Scientist: The target is a bacterial DUF1499 domain-containing protein: MVSSGSGAGVEGLGATENKLAPCPNSPNCVSTQSEAKRHAMEPLPYLQTREASKERILSILKGMRRMEIVTLTESTIHVKFRTALWKFVDDVEFLFDDRTRAVHFRSASRVGYYDFGLNRRRMKEISEKYLEAVEN

The starting binder is this nanobody: QVQLVESGGGLVQPGGSLRLSCAASGFTLKDYIVNWYRQVPGQGLEWVTSIFQNGKALYADSVKGRFTVSRDNPKSTVSLQMNSLKPEDTGVYYCMALVLGISPTEHWGQGTQVTVSS

Backbone model:
């Protein structure tokens, strides 16, 4: 089941201020800003500063295979992940919200419908590693 | 009724001290991260300090060594001890209680004025 006419994922890239793009109606997306249970994940708390929080996320990402940084701004990180055997691309975006001192994220496949839980598993792994720093 | 209420603000001379309190009613603070922010006239909110559920505290560089945050979970209060106050510490101080679940919940106080002036 591939939805024809889907864009290249451009709409999910540029986070504007405090919002990440909503998840599409397919199961291959997770977001901390979705209220739908099939997409929802918990945001992460800040560390000392926005910069420290960003550095921790980047350190975790750089230890992951097939990761490429797409853009970095003061309040956002956008990376993509590629599979080894195919050109499938997942976009992972982080938004750092100074008002609440919360890190929001969205992980979504650019194409296809089923991701077999990959986007959720990836973000669970990142979240668990990140939270080790909160405990210390 | 759910409320966060700040208290303890006032006028103090440079070098002086104040102790702010943030009290929860209608809910317990034990599951919440508590953040302190301040609003300087004509500027946005500035983060001052956070205290996590386990008591770990973080401080903005501008207040580190001068301010101490603590929590008393049985009393559902958080306190901010402010020492060696400077004119640039002047502002309205807000506490905010946050739990980061699937549907994050945030409660804001209404603020307490701190004025540091000779």
């Amino acid at each position: 089941m591939v939805s024809s006419g889907s864009g290249a994922g451009v709409e999910g890239l540029g986070a504007t201020e405090n919002k990440l793009a909503p998840c599409p109606n397919s199961p291959n997306c997770v977001s901390t800003q979705s209220e739908a249970k099939r997409h929802a994940m918990e945001p992460l708390p800040y560390l000392q500063t926005r910069e420290a929080s960003k550095e921790r996320i980047l350190s975790i990402l750089k230890g992951m295979r097939r990761m490429e940084i797409v853009t970095l701004t003061e309040s956002t990180i956008h990376v993509k992940f590629r599979t080894a055997l195919w050109k499938f691309v997942d976009d992972v975006e982080f938004l750092f919200d100074d008002r609440t001192r919360a890190v929001h994220f969205r992980s979504a496949s650019r194409v296809g419908y089923y991701d077999f839980g990959l986007n959720r598993r990836r973000m669970k792994e990142i979240s668990e590693k990140y939270l080790e720093a909160v405990e210390n | 009724q759910v409320q966060l209420v700040e208290s303890g603000g006032g006028l103090v001379q440079p070098g002086g001290s104040l102790r702010l309190s943030c009290a929860a009613s209608g809910f317990t603070l034990k599951d919440y991260i508590v953040n302190w922010y301040r609003q300087v006239p004509g500027q946005g909110l500035e983060w001052v300090t956070s205290i996590f559920q386990n008591g770990k505290a973080l401080y903005a560089d501008s207040v580190k060594g001068r301010f101490t945050v603590s929590r008393d979970n049985p009393k559902s209060t958080v306190s901010l001890q402010m020492n060696s106050l400077k004119p640039e510490d002047t502002g309205v101080y807000y506490c905010m209680a946050l739990v980061l679940g699937i549907s994050p919940t945030e409660h804001w106080g209404q603020g307490t004025q701190v004025t540091v002036s000779s």

How does it sit on the target?

Colleague: All structures and outcomes here are model predictions, not experimental results. Numbering is sequential along each chain, without an antibody scheme.

In the binder's CDR3, Leu100, Ile102 and Pro104 cover the target loop from Ala40 to Pro45, Met96 rests against target Thr100, and Glu106 forms a salt bridge with target Arg99. Framework Tyr37 hydrogen-bonds to that arginine's backbone, while Trp47 lies against target Gln48 and Arg101. In CDR2, Ser50 hydrogen-bonds to target Arg101, Phe52 touches target Pro45 and Val134, and Lys56 reaches the target's C-terminal backbone.

Scientist: What does Leu58 to Ile do in CDR2?

Colleague: Predicted affinity is lower. Leu58 leans on target Leu47, and the variant has no reliable placement. Branching nearer the backbone may fit poorly here. The starting design remains the incumbent.

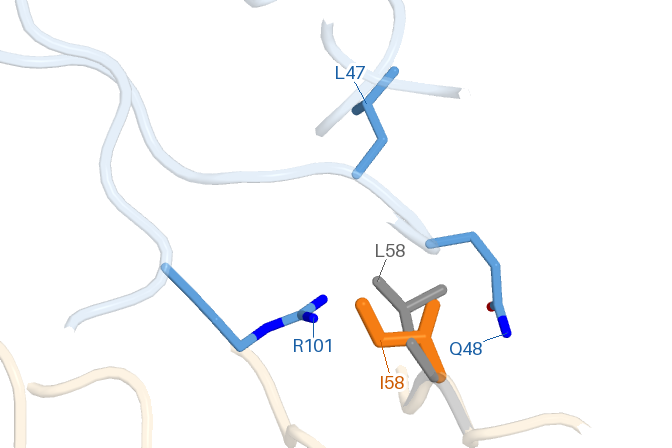
Leu58 to Ile overlaid on the earlier pose near target Leu47, Gln48 and Arg101, with the old side chain gray, the new one orange and target residues blue. Here and below, any dashes link polar atoms that lie close in one sampled model; the text counts only contacts that most of the models share.

Scientist: And Tyr59 to Trp in CDR2, with Leu98 to Met in CDR3?

Colleague: That is a predicted loss, so neither is kept. Tyr59 hydrogen-bonds through its backbone to target Gln48, and Leu98 only grazes target Thr100. The variant's pose is uncertain, and those contacts don't explain the loss.

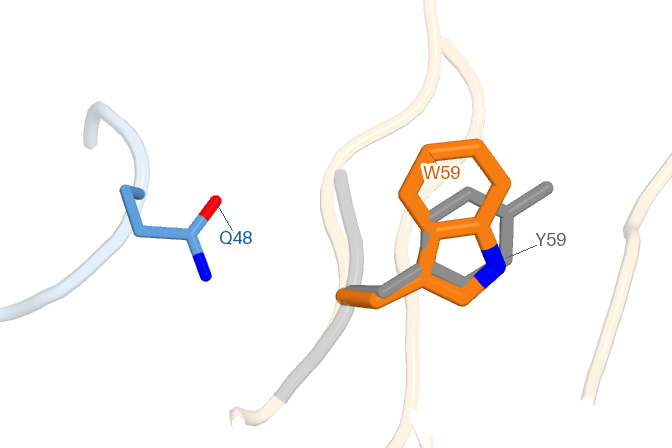
Tyr59 to Trp overlaid on the earlier pose beside target Gln48.

Scientist: What about Ser103 to Leu in CDR3?

Colleague: It is predicted to impair binding and is dropped. Ser103 has no consistent target partner, and the variant cannot be placed with confidence, leaving the cause unclear.

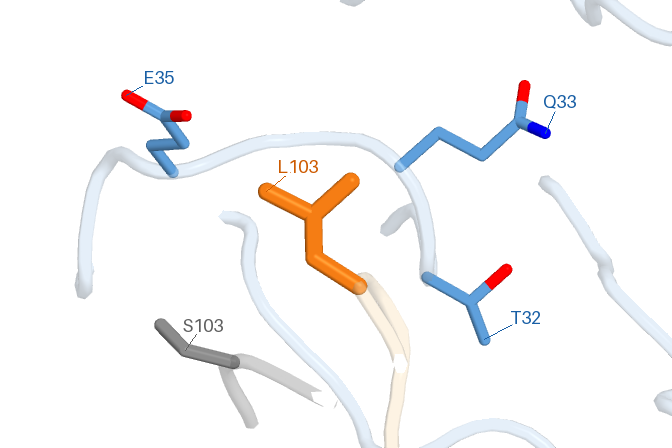
Ser103 to Leu overlaid on the earlier pose near target Thr32, Gln33 and Glu35.

Scientist: How do Phe52 to Tyr and Asn54 to Arg fare in CDR2?

Colleague: They give a large predicted gain and make the new incumbent. Tyr52 retains the ring's contact with target Val134 and hydrogen-bonds to the backbone of target Tyr46, presumably through its added hydroxyl. Asn54 has no regular partner, whereas the longer, positive Arg54 forms a salt bridge with target Glu135. Binder Lys56 stops resting against target Asn136. Either new bond could help, but their contributions aren't separated.

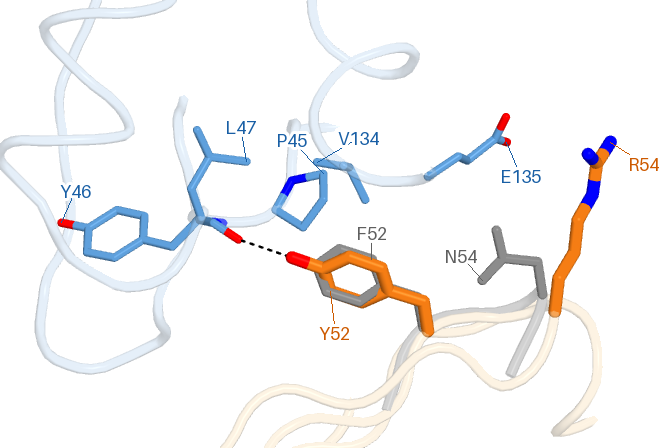
Phe52 to Tyr and Asn54 to Arg in the new pose, with target Pro45, Tyr46, Val134 and Glu135.

Scientist: What happens with Leu98 to Ile in CDR3?

Colleague: Predicted affinity is much higher, and the edit is carried forward. Both side chains lie against target Thr100. Elsewhere, binder Leu100 gains contact with target Ala102, and Lys56 settles against target Asn136 again. Isoleucine's branching may favor a CDR3 shape that seats its neighbors better.

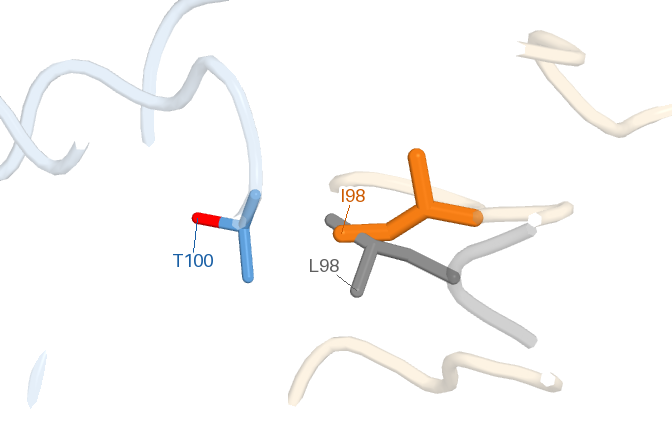
Leu98 to Ile in the new pose beside target Thr100.

Scientist: And Tyr52 to Pro with Leu58 to Ala, both in CDR2?

Colleague: The variant is predicted to bind far more weakly, so the incumbent stays. Proline removes the ring touching target Pro45 and Val134, along with the bond to Tyr46. Alanine shortens a side chain that only skims target Leu47, Gln48 and Arg101. No dependable pose emerges; losing tyrosine is a plausible cause, though not isolated.

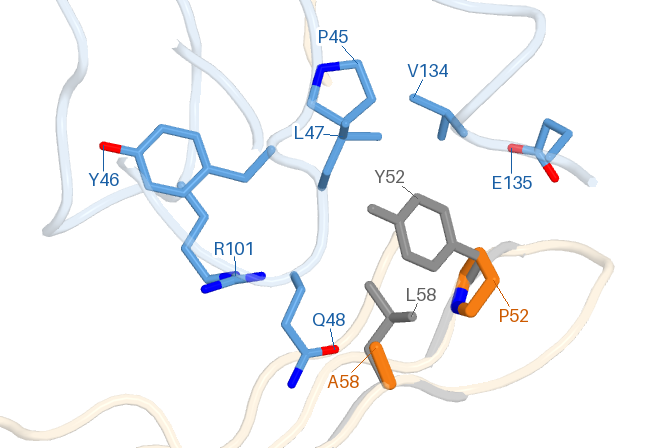
Tyr52 to Pro and Leu58 to Ala overlaid on the earlier pose near target Pro45, Tyr46, Leu47 and Val134.

Scientist: What does Ile98 to Pro do in CDR3?

Colleague: It is predicted to destabilize the complex greatly, and Ile98 stays. Proline loses the contact with target Thr100. Binder Leu100 also leaves target Pro43, Tyr52 leaves target Pro45, and Lys56 leaves target Asn136. New contacts elsewhere with target Pro45 and Glu135 don't compensate. Proline's constrained backbone probably reshapes the loop.

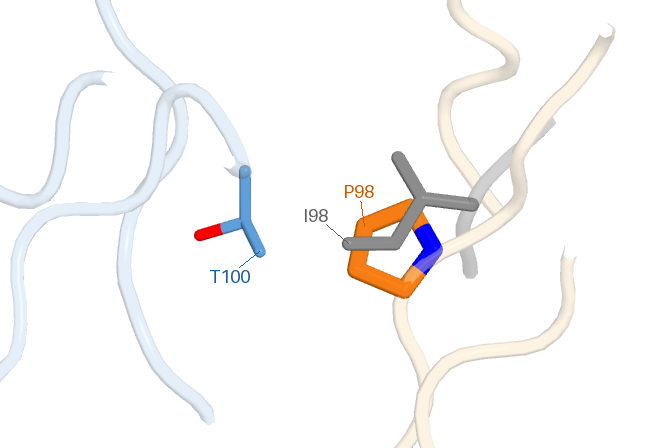
Ile98 to Pro beside target Thr100.

Scientist: How about Ile102 to Asn and Glu106 to Asp in CDR3?

Colleague: Predicted affinity is much lower, and both are discarded. Ile102 covers target Ala40 and Met41, while polar asparagine retains only Ala40. Asp106 preserves the salt bridge with target Arg99, but binder Lys56 loses target Asn136. Reduced hydrophobic contact may be responsible, although the shorter acid could also matter.

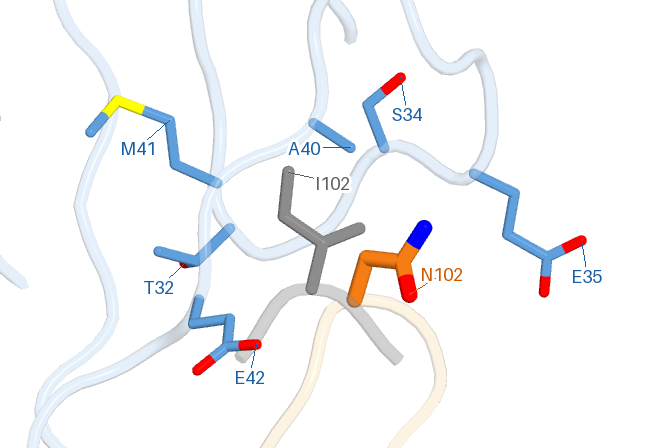
Ile102 to Asn near target Ala40, Met41 and Glu42.

Scientist: And Tyr52 to Leu in CDR2, with Pro104 to Tyr in CDR3?

Colleague: The pair is predicted to impair binding, so the incumbent holds. Leu52 merely brushes target Val134 and Glu135 and has no hydroxyl to offer Tyr46. Tyr104 trades proline's contact with target Pro43 for glancing ones with Arg99 and Thr100, and binder Met96 loses target Thr100. Both sites appear to fit more loosely.

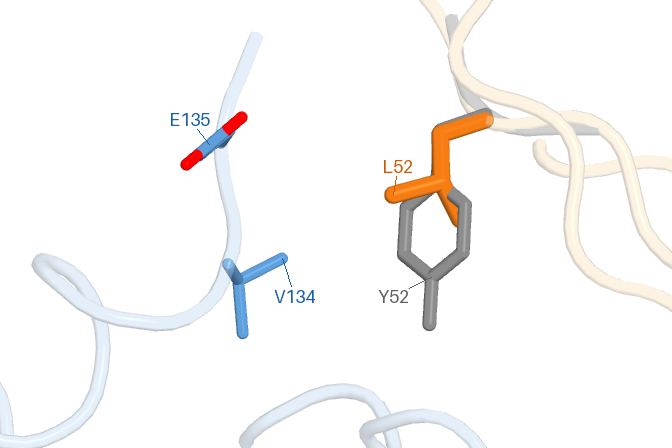
Tyr52 to Leu in the new pose near target Val134 and Glu135.

Scientist: What comes of Ser50 to Asp and Leu58 to Gly in CDR2?

Colleague: A large predicted loss, and neither is retained. Ser50 hydrogen-bonds to target Arg101, so an acid might seem complementary, yet the variant has no trustworthy pose. Aspartate may be hard to bury there, or glycine may loosen CDR2 while removing leucine's light contacts around target Leu47.

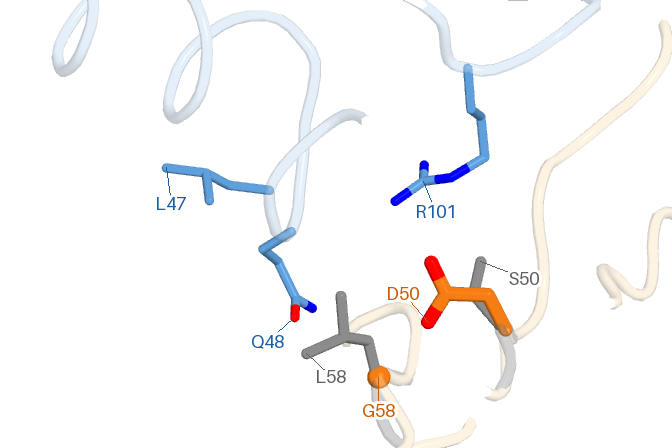
Ser50 to Asp and Leu58 to Gly overlaid on the earlier pose near target Leu47, Gln48 and Arg101.

Scientist: What about Asn35 to Trp in CDR1, with Ile102 to Arg in CDR3?

Colleague: This variant is predicted to bind much more weakly and is set aside. Its placement is uncertain. Asn35 sits at the edge of target Thr100 and Arg101, where tryptophan may be too bulky, and arginine puts a charge where isoleucine meets nonpolar target Ala40 and Met41.

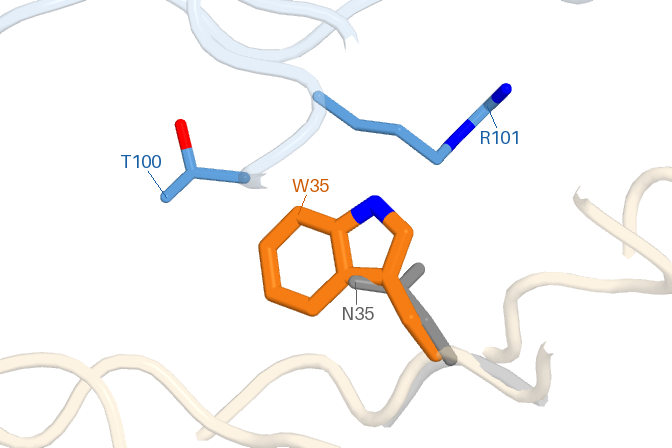
Asn35 to Trp overlaid on the earlier pose near target Thr100 and Arg101.

Scientist: And Lys56 to Ser in CDR2, with Gly101 to Arg in CDR3?

Colleague: This one is predicted to bind more tightly and becomes the incumbent. Lys56 bonds to the backbone of target Val134 and touches Asn136; Ser56 instead hydrogen-bonds to target Glu135. Binder Tyr52 gains contact with target Glu135 and Asn136, perhaps because serine leaves room. The binder's new Arg101, like the glycine, only grazes target Glu42 and Pro43, though it may still contribute.

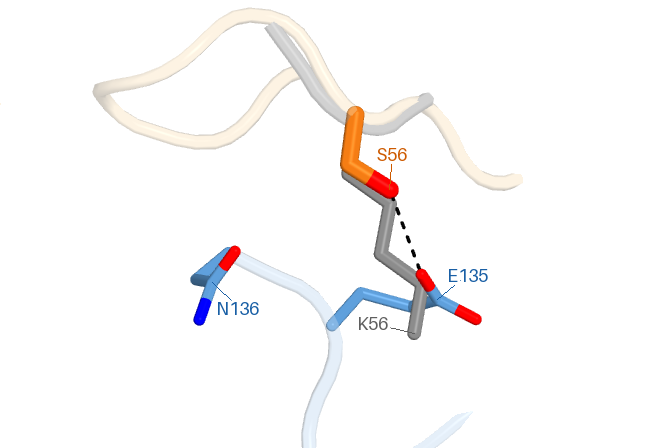
Lys56 to Ser in the new pose beside target Glu135 and Asn136.

Scientist: How does Asn35 to Pro in CDR1 fare with the binder's Arg101 to Lys?

Colleague: Predicted affinity is far lower, so both are dropped. Asn35 lightly touches the target around Thr100, as binder Arg101 does around Glu42, and the variant has no reliable pose. Such faint contacts explain little, but proline could disturb the nanobody's own backbone.

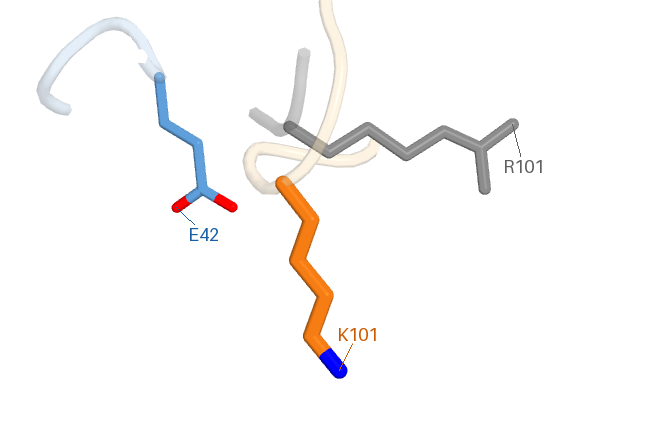
Binder Arg101 to Lys overlaid on the earlier pose near target Glu42.

Scientist: What happens with Arg54 to Gly in CDR2 and Leu100 to Ile in CDR3?

Colleague: They are predicted to impair binding severely, and the incumbent stands. In it, Arg54 lies along target Asn136 with a hydrogen bond between their backbones; glycine hardly reaches that residue. Ile100 keeps target Pro43 and Pro45 but exchanges Ala102 for Leu44. Either change may outweigh the added contacts of binder Ser56 with target Asn136 and binder Ile102 with target Glu42.

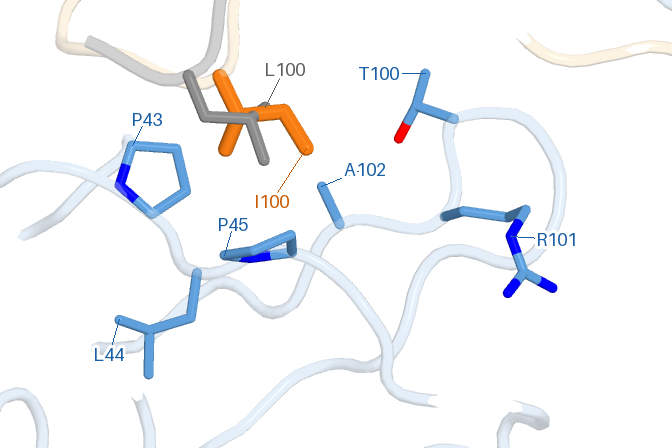
Leu100 to Ile among target Pro43, Leu44, Pro45 and Ala102.

Scientist: And Met96 to Thr with Ile102 to Lys in CDR3?

Colleague: The predicted loss is large, and neither carries forward. The variant cannot be positioned reliably. Threonine may be too short to replace methionine against target Thr100, and charged lysine probably suits target Ala40 and Met41 less than isoleucine does.

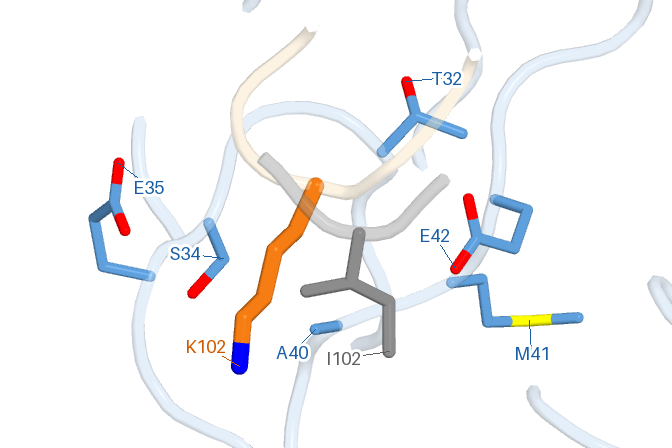
Ile102 to Lys near target Ala40, Met41 and Glu42.

Scientist: What does Ser103 to Lys do in CDR3?

Colleague: Predicted affinity is essentially unchanged, so the incumbent keeps serine. Ser103 just brushes target Glu35, while lysine lies against it. Despite their opposite charges, no salt bridge appears, which may be why the extra contact adds little.

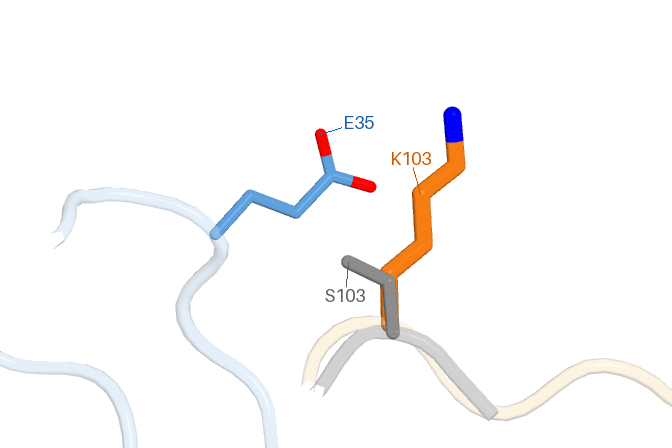
Ser103 to Lys beside target Glu35.

Scientist: How about Arg54 to Asn in CDR2, with Glu106 to Phe in CDR3?

Colleague: They are predicted to destabilize the complex greatly and are not kept. Asn54 loses arginine's hold on target Asn136. Phe106 touches target Thr100 and bonds through its backbone to target Ser6, but gives up the salt bridge with Arg99. Binder Tyr52 also loses target Glu135 and Asn136, and Leu100 loses target Ala102, suggesting that both loops sit less well.

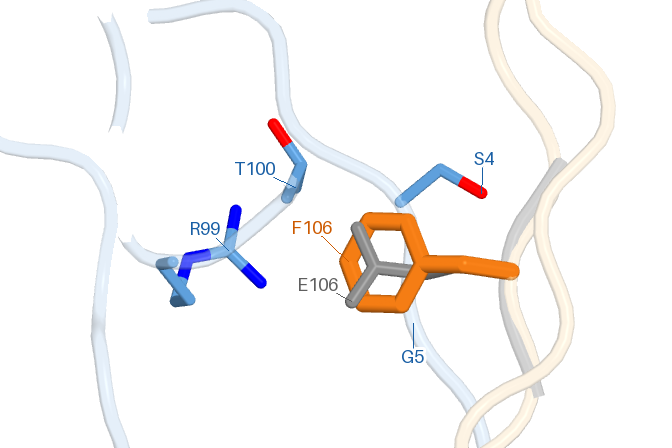
Glu106 to Phe in the new pose near target Ser4, Gly5, Arg99 and Thr100.

Scientist: Which design leads overall?

Colleague: The incumbent carrying Phe52 to Tyr, Asn54 to Arg, Lys56 to Ser, Leu98 to Ile and Gly101 to Arg. Its predicted affinity is far higher than the starting design's, and its interface is modelled with confidence. Its sequence is: QVQLVESGGGLVQPGGSLRLSCAASGFTLKDYIVNWYRQVPGQGLEWVTSIYQRGSALYADSVKGRFTVSRDNPKSTVSLQMNSLKPEDTGVYYCMAIVLRISPTEHWGQGTQVTVSS

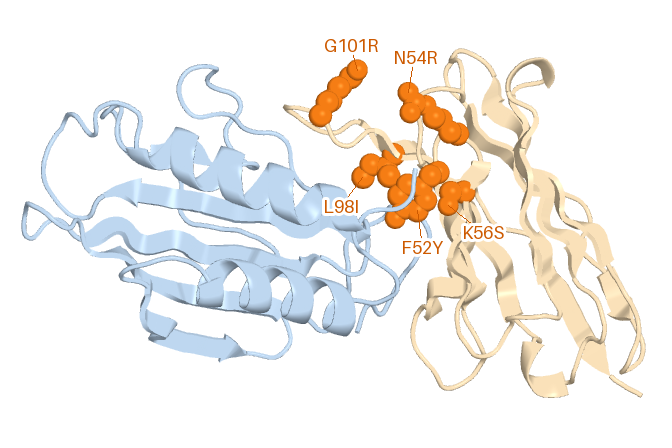
The whole final complex, with the target pale blue, the binder pale orange and side chains that differ from the start as orange spheres.

Scientist: So what does this target want from a binder?

Colleague: The predictions favor a hydrophobic CDR3 face: Met96 and Ile98 against target Thr100, Leu100 across target Pro43, Pro45 and Ala102, Ile102 over target Ala40 and Met41, and Pro104 beside target Pro43. An acid at binder position 106 pairs with target Arg99. Ile98 has the clearest support, since single edits favor it over both leucine and proline; most other preferences rest on paired edits.

In CDR2, they favor Tyr52, whose ring meets the target's C-terminal residues while it bonds to the target Tyr46 backbone. Long Arg54 and small, polar Ser56 engage target Asn136 and Glu135, Ser50 bonds to target Arg101, and position 58 prefers leucine. Framework aromatics Tyr37, Trp47 and Trp108 flank target Arg99 and Arg101, though no variant tests them.

The predictions disfavor variants that put proline at binder positions 35, 52 or 98, make position 102 polar or charged, shorten Arg54 or replace Leu58. They also caution against counting on a nearby opposite charge alone to bring a gain.